Biochemist: The target is the PqqD family protein of the HPr-rel-A system from Massilia: MSQFTAGDRPGFWRRPGPATLHYRQWQDEVVLFNDISGATHLLTLEALVVLEHMGTTATSETALAAVLREHFDVEDATLSDDVADLLGQLSSLDLIEPCPL

The starting antibody Fv, with VH and VL each numbered sequentially, is: VH: QVQLVQSGAEVKKPGSSVKVSCKASGGNLSVRDTSWVRQAPGQGLEWMGWIISILGLTNYAQKFQGRVIITADESSNTAYMELNSLKSEDTAVYYCAKLKFGFGGLGHPNAGYYLDIWGQGTMVTVSS VL: DIVLTQTPLSLPVSLGDQASISCRSSQSLLDSNGNSWLHWYLQKPGQSPKLLIYKASNRFSGVPDRFSGSGSGTDFTLKISRVEAEDLGVYFCSQGFRLSQMTFGAGTKLELK

Structure prediction before any mutation:
């Protein structure tokens, strides 16, 4: 499974299947059950916002940065790198996959 | 101008319910991440809860669990706070405010949050 | 719940004085990135609260530089270098650490002697 495309280029991402996300807040964290792998993940709000916004539809890194700016206290100077890092981490958990365009 | 505009003052009887609205206007302000805080006359600030509507998550203060319902209607860009089974001690000014969450990336606990833009407040008086 | 203890509760000043307000948290508010999730709000008479300082030391947009915040973890201070008339009101510290329930200090009333 690929982590992501080249870091400075806009890329497209999607969730690998149409499964409904199953998550619940537990204390200061959010627990997600991965329907595909069967694993349980401790995730952050920013990870879940990305997953919910993206759905199974190919979604650009630019669109994901915009949704993160709406909800989170992000710095413009680092936002592109922060988004790429988050997407790479989610991809390594098999929660998202790159889309060829 | 970016602002949150709340519904007008209300006078209620004990045992009834109140639903306060909070409409976002100006810029790209949305009510998707909204918190509610109240202030009884002469008292401090008391957090009631928040909503993150894209996630369908609500978090309510223990004191209000079971009596408060916080919702957001994206089509009208309006958030609502409903407080049921009103008592005289619920007399207060009710504020909505926009949430901002910290960004920490995957592998860190959720960092935290603060309230950046506040509505003007809605006085709710509960008296027999 | 995370308890915030503000001191003093009342702070009488003359215009031009320096003012200092303390907030102590019952738990550390320091995250793994080095940010402390302690915030300061000012409520002027008859108005809603307004954000002054977020994450211990960051001034919100439009806040004059005579306001400064400091501290980390559990002990925090708000300073006003020279008090002006528009600074009078009630100052609240607040925490929003992790996804915990938000709490507020009891408030500090900055008022003329």
């Amino acid at each position: 499974m690929s982590q992501f495309t080249a870091g400075d280029r806009p890329g497209f991402w999607r969730r690998p299947g149409p499964a409904t996300l199953h998550y619940r807040q537990w204390q200061d964290e959010v627990v997600l059950f991965n329907d595909i792998s069967g694993a349980t993940h401790l995730l952050t709000l920013e990870a879940l916002v990305v997953l919910e916004h993206m759905g199974t539809t190919a979604t650009s890194e630019t669109a994901l940065a915009a949704v993160l700016r709406e909800h989170f206290d992000v710095e413009d100077a680092t936002l592109s790198d922060d988004v790429a890092d988050l997407l790479g981490q989610l991809s390594s958990l098999d929660l998202i996959e790159p889309c060829p365009l | 101008q970016v602002q949150l505009v709340q519904s007008g003052a209300e006078v209620k009887k004990p045992g009834s319910s109140v639903k306060v609205s909070c409409k976002a206007s100006g810029g790209n302000l949305s009510v998707r991440d909204t918190s509610w805080v109240r202030q009884a006359p002469g008292q401090g600030l008391e957090w009631m809860g928040w909503i993150i509507s894209i996630l369908g998550l609500t978090n309510y203060a223990q004191k209000f669990q079971g009596r408060v319902i916080i919702t957001a209607d994206e089509s009208s860009n309006t958030a609502y706070m409903e407080l049921n089974s009103l008592k005289s001690e619920d007399t207060a000014v009710y504020y909505c405010a926009k949430l901002k969450f910290g960004f920490g990336g995957l592998g860190h606990p959720n960092a935290g949050y603060y309230l950046d833009i506040w509505g003007q407040g809605t006085m709710v008086t509960v008296s027999s | 719940d995370i308890v915030l203890t503000q001191t003093p509760l009342s702070l009488p000043v003359s215009l031009g004085d320096q003012a200092s307000i303390s907030c102590r948290s019952s738990q550390s508010l320091l995250d793994s990135n080095g940010n402390s999730w302690l915030h300061w709000y000012l409520q002027k008479p008859g108005q809603s609260p307004k954000l002054l300082i977020y994450k211990a030391s960051n001034r919100f947009s439009g806040v004059p530089d005579r306001f400064s915040g400091s501290g980390s973890g559990t002990d925090f201070t708000l300073k006003i270098s020279r008090v002006e008339a528009e600074d009078l009101g009630v100052y609240f510290c607040s925490q929003g650490f992790r996804l915990s329930q938000m709490t507020f200090g009891a408030g500090t009333k900055l008022e003329l002697k």

Structural biologist: All structures and effects here are predicted, not measured.

Biochemist: Does VH L106G with VH G107I impair binding?

Structural biologist: No, it is predicted to improve binding, and both mutations enter the parent sequence. In CDR-H3, VH I107 takes over from VH L106 against target L43, Q89 and L90, and also reaches L93. Both new residues form backbone hydrogen bonds with target T44. Shifting the hydrophobic side chain along the loop seems to seat it better.

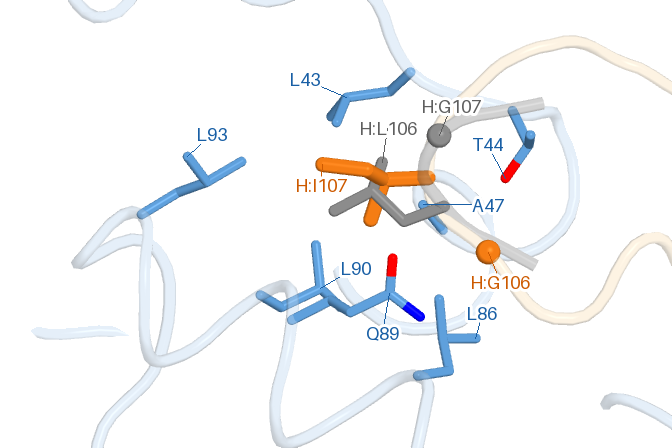
VH L106G and G107I near target L43, T44, Q89, L90 and L93, with old side chains gray, new ones orange and target residues blue. Here and below, any dashes link polar atoms that lie close in one sampled model; the text follows the consensus of the predictions, so the two can differ.

Biochemist: Is VH I52M with VL L30V likely to strengthen binding?

Structural biologist: Yes, likely, and both are kept. VH I52, in CDR-H2, touches only target L45, whereas the longer, flexible methionine also reaches H71 and F72. VL position 30 makes no steady contact either way, so methionine is the plausible contributor, though it isn't tested alone.

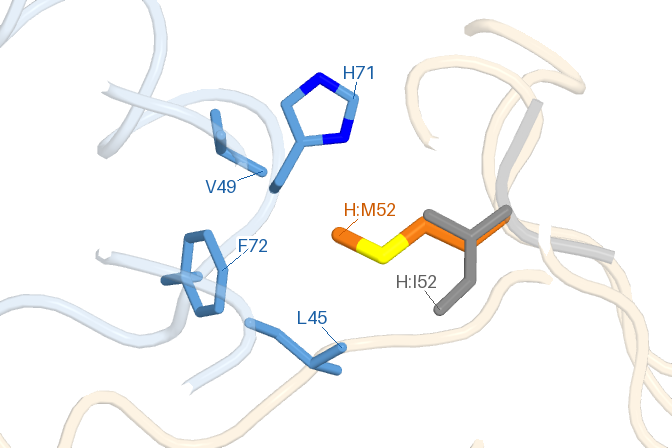
VH I52M near target L45, H71 and F72.

Biochemist: What is the expected affinity change for VH G104S with VL S36N?

Structural biologist: None to speak of, so the parent sequence stands. In CDR-H3, serine keeps glycine's backbone hydrogen bond to target E46 and adds another through its hydroxyl, without evident benefit. Neither residue at VL 36 steadily touches the target.

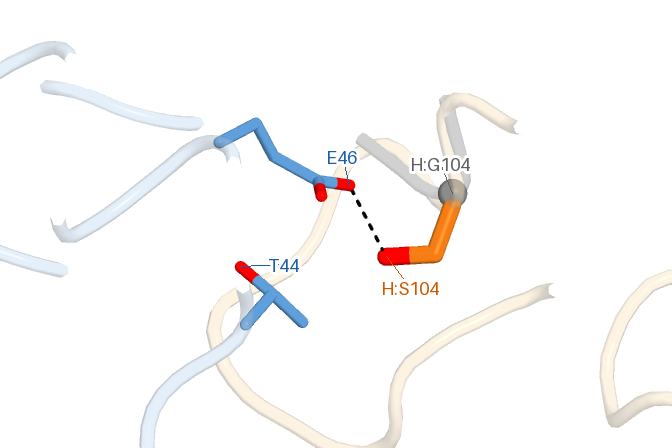
VH G104S near target T44 and E46.

Biochemist: Is VH L55N with VH P109S favourable or unfavourable?

Structural biologist: Unfavourable in the prediction, so both are dropped. VH L55, in CDR-H2, lies against target Y23, L45, L48, V49 and E52. Asparagine keeps the backbone bond to Y23 but loses L45, L48 and V49, probably because an amide suits that hydrophobic patch poorly. VH 109 only grazes target T44, before and after.

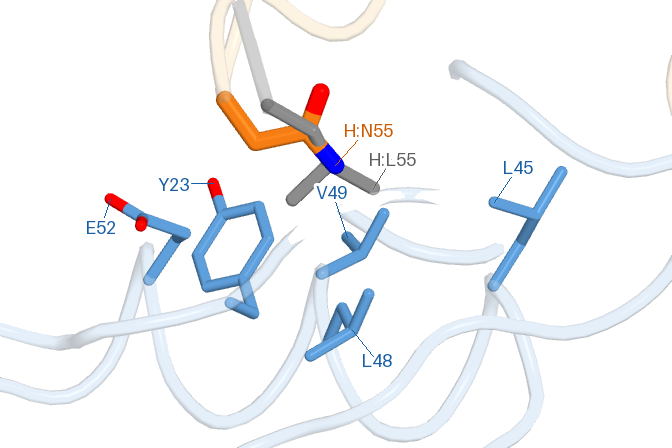
VH L55N near target Y23, L45, L48, V49 and E52.

Biochemist: What is your best estimate for VH R32N with VH G102M?

Structural biologist: Weaker binding, by this estimate, and neither stays. VH R32, in CDR-H1, forms a salt bridge with target E70 and rests on H71; short, neutral asparagine hardly reaches either. VH M102 gains contact with target D73, but the salt bridge from VL K55 to D73 disappears. Either mutation could be responsible.

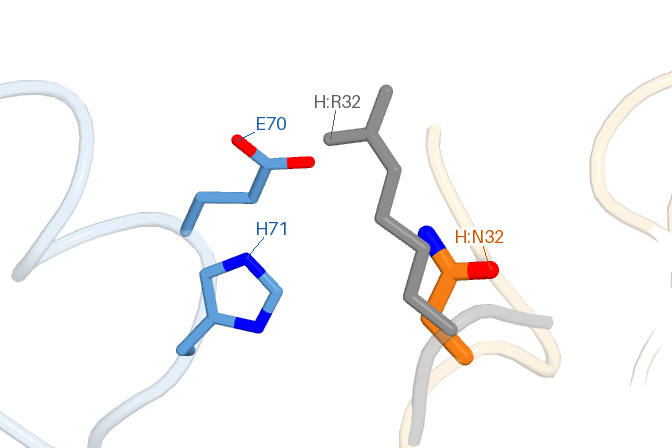
VH R32N near target E70 and H71.

Biochemist: Does VH L55F with VH F101L impair binding?

Structural biologist: Yes, the predicted loss is large, and both are discarded. VH F55 covers the same patch as leucine but loses the backbone bond to target Y23. VH L101, in CDR-H3, still contacts target L45 and F72 and adds H71, while VH M52 loses H71 and F72. Both replacements are hydrophobic, which suggests shape matters here.

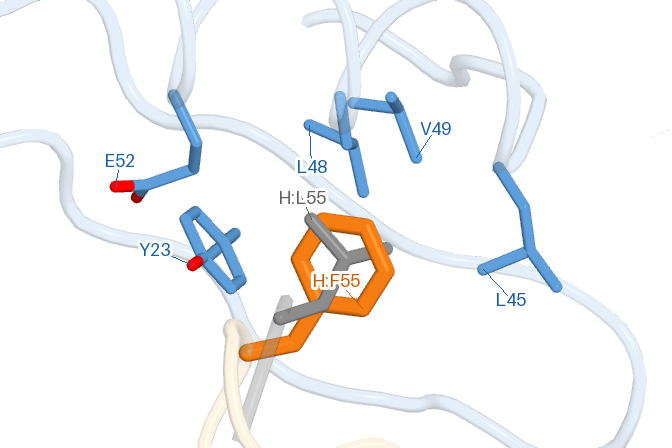
VH L55F near target Y23, L45, L48, V49 and E52.

Biochemist: Is VH T58Y with VL L99A likely to strengthen binding?

Structural biologist: No, it probably weakens it, so the parent sequence holds. VL L99, in CDR-L3, contacts target Q25, D28 and L45. Alanine retains only D28, and the backbone bonds from VL 99 and VL S100 to D28 vanish, perhaps because the loop is less well supported. VH 58 merely brushes target Q25 with either side chain.

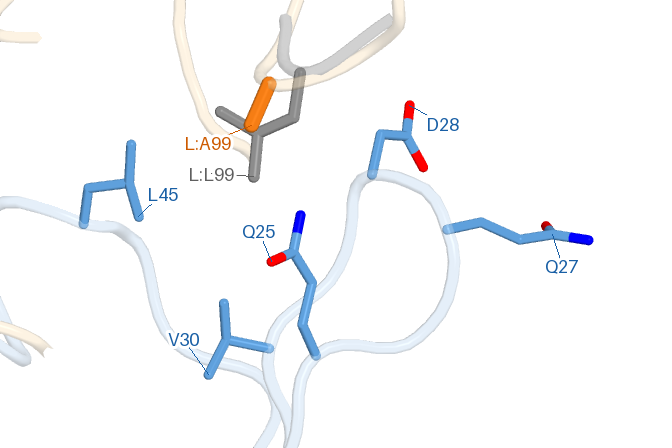
VL L99A near target Q25, D28 and L45.

Biochemist: What affinity change is expected for VH G106T with VH I107Y?

Structural biologist: Essentially none, and neither is adopted. VH T106 gains contact with target L86, Q89 and L90 and hydrogen-bonds to Q89. VH Y107 lies against target Q89 and L93 but gives up isoleucine's contacts with L43, L90 and the T44 backbone. The gains and losses may cancel.

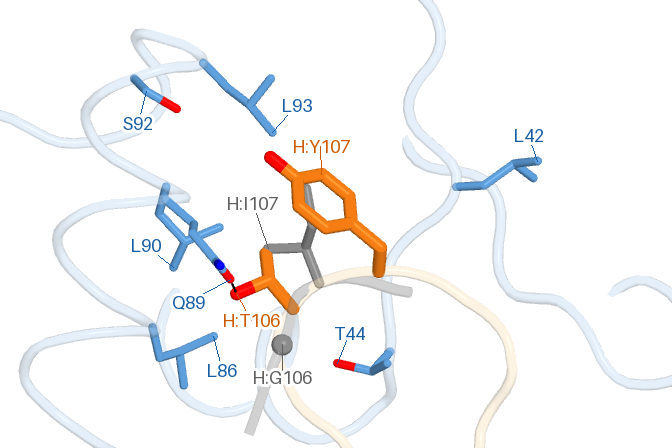
VH G106T and I107Y near target T44, L86, Q89, L90 and L93.

Biochemist: Would you call VH L55S with VH N110T favourable or unfavourable?

Structural biologist: Unfavourable, as modelled, so both are set aside. VH S55 keeps the backbone bond to target Y23, but its small side chain touches only L48. In CDR-H3, VH N110 hydrogen-bonds to the backbones of target D28 and L45, and threonine keeps only the L45 bond. Both losses could matter.

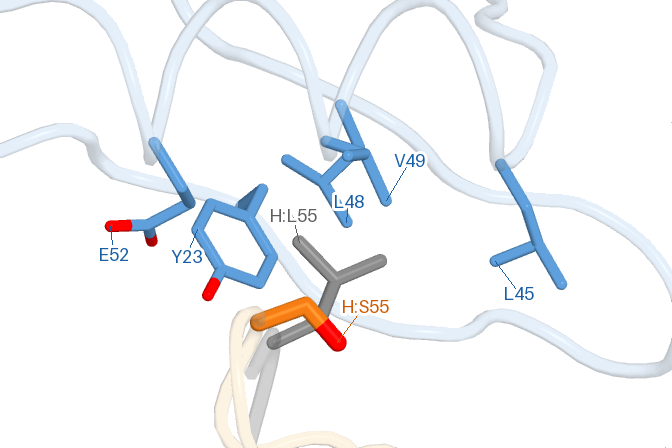
VH L55S near target Y23, L45, L48, V49 and E52.

Biochemist: Does VH G102A with VL L99I strengthen, weaken or preserve binding?

Structural biologist: It preserves it, by this estimate, and the parent sequence is unchanged. VH A102, like glycine, scarcely meets target E46 or F72. VL I99 loses target Q25 and L45, as alanine does, but keeps the backbone bond to D28, which may help explain why it is tolerated.

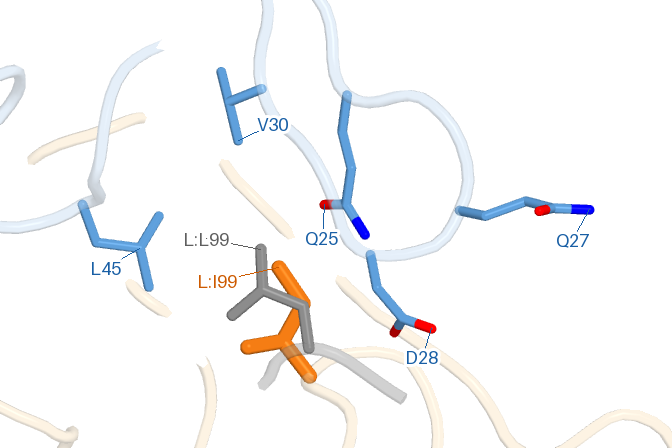
VL L99I near target Q25, D28 and L45.

Biochemist: Does VH M52K with VH N59S impair binding?

Structural biologist: Yes, binding is predicted to suffer, so neither is retained. VH K52 keeps target F72 but loses L45 and H71, and its charge probably fits this largely nonpolar site badly. VH S59 hydrogen-bonds to target Q25, which asparagine hardly touches, but that doesn't rescue the variant.

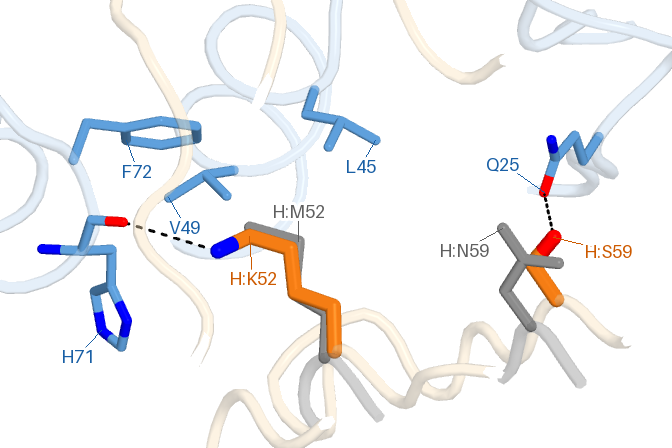
VH M52K and N59S near target Q25, L45, H71 and F72.

Biochemist: Is VH L55G with VH F103Q likely to strengthen binding?

Structural biologist: No, it probably weakens it greatly, and both are rejected. VH G55 retains only the backbone bond to target Y23. VH F103, in CDR-H3, nestles among target E46, L68, F72, V74 and D82; glutamine touches V74 and hydrogen-bonds to D82 but loses the rest. Stripping hydrophobic packing from both sites likely explains the large drop.

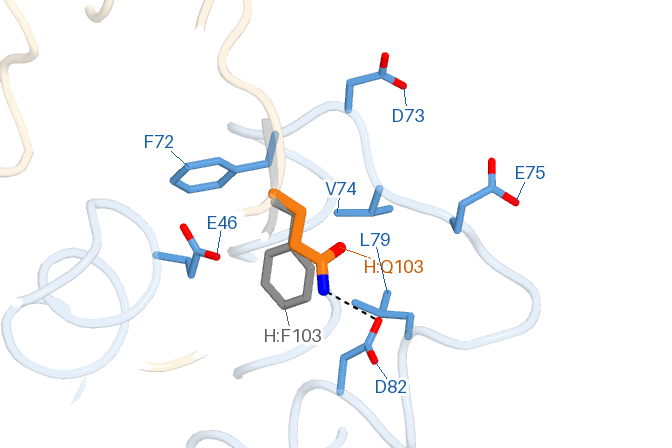
VH F103Q near target E46, F72, V74 and D82.

Biochemist: What is the expected affinity change for VH G104S with VL F97L?

Structural biologist: An increase, and both join the parent sequence. VH S104 again adds a hydrogen bond to target E46, while VL 97 goes from grazing target D28 to no steady contact. Since the same serine brings no gain alongside VL S36N, and the new bonds elsewhere also appear in neutral variants, the contacts don't explain this improvement.

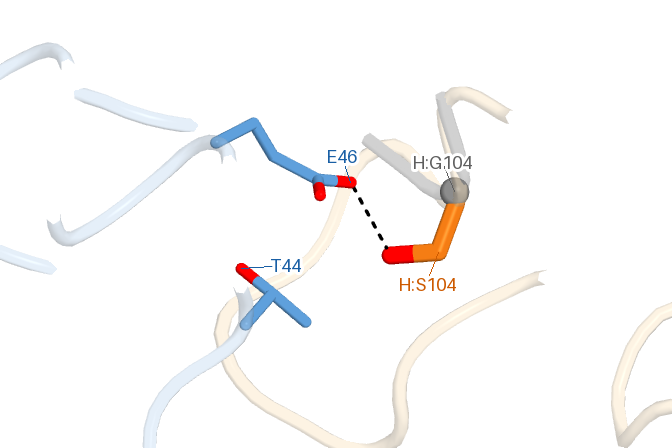
VH G104S near target T44 and E46.

Biochemist: Is VH L55V with VH F101I favourable or unfavourable?

Structural biologist: It is computed to be unfavourable, so the parent sequence remains. The shorter VH V55 keeps the backbone bond to target Y23 but no longer packs against Y23 or L45. VH I101 still contacts target L45 and F72 but loses the backbone bond to H71. These beta-branched side chains may fit less well.

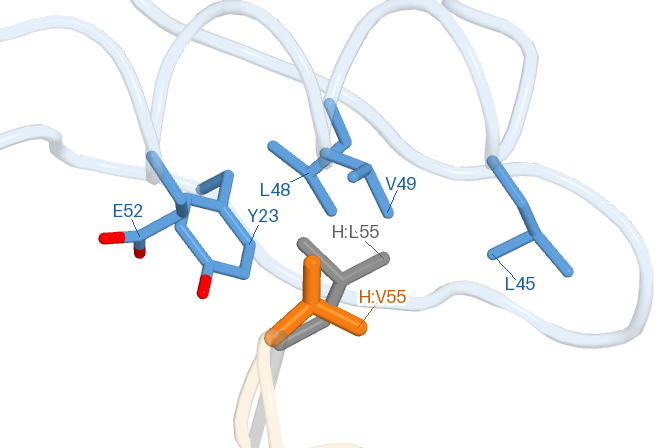
VH L55V near target Y23, L45, L48, V49 and E52.

Biochemist: Which design is best overall?

Structural biologist: The one carrying VH I52M, G104S, L106G and G107I with VL L30V and F97L, which is predicted to bind far better than the start: VH: QVQLVQSGAEVKKPGSSVKVSCKASGGNLSVRDTSWVRQAPGQGLEWMGWIMSILGLTNYAQKFQGRVIITADESSNTAYMELNSLKSEDTAVYYCAKLKFGFSGGIHPNAGYYLDIWGQGTMVTVSS VL: DIVLTQTPLSLPVSLGDQASISCRSSQSLVDSNGNSWLHWYLQKPGQSPKLLIYKASNRFSGVPDRFSGSGSGTDFTLKISRVEAEDLGVYFCSQGLRLSQMTFGAGTKLELK

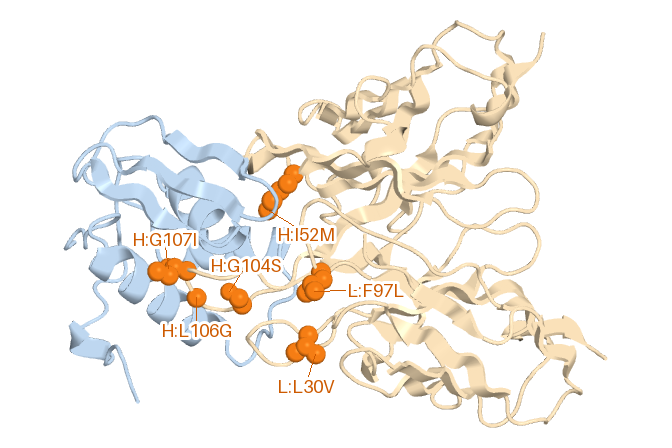
The final complex, with the target pale blue, the binder pale orange and side chains that differ from the start as orange spheres.

Biochemist: What does this target want from a binder?

Structural biologist: The predictions favour well-fitted hydrophobic side chains: VH L55 against target Y23, L45, L48 and V49; VH M52 and F101 against target L45 and F72; VH F103 among target L68, F72 and V74; and VH I107, following G106, against target L90 and L93. Around these, they favour VH R32 and VL K55 pairing with target E70 and D73, and backbone bonds to target Y23, D28, T44 and E46. Leucine or isoleucine serves at VL 99.

Because the mutations come in pairs, individual effects are inferred. Still, the predictions argue against replacing VH L55 or either CDR-H3 phenylalanine, placing a charge at VH 52, shrinking VH R32 or VL L99, or trading hydrophobic packing for an extra hydrogen bond.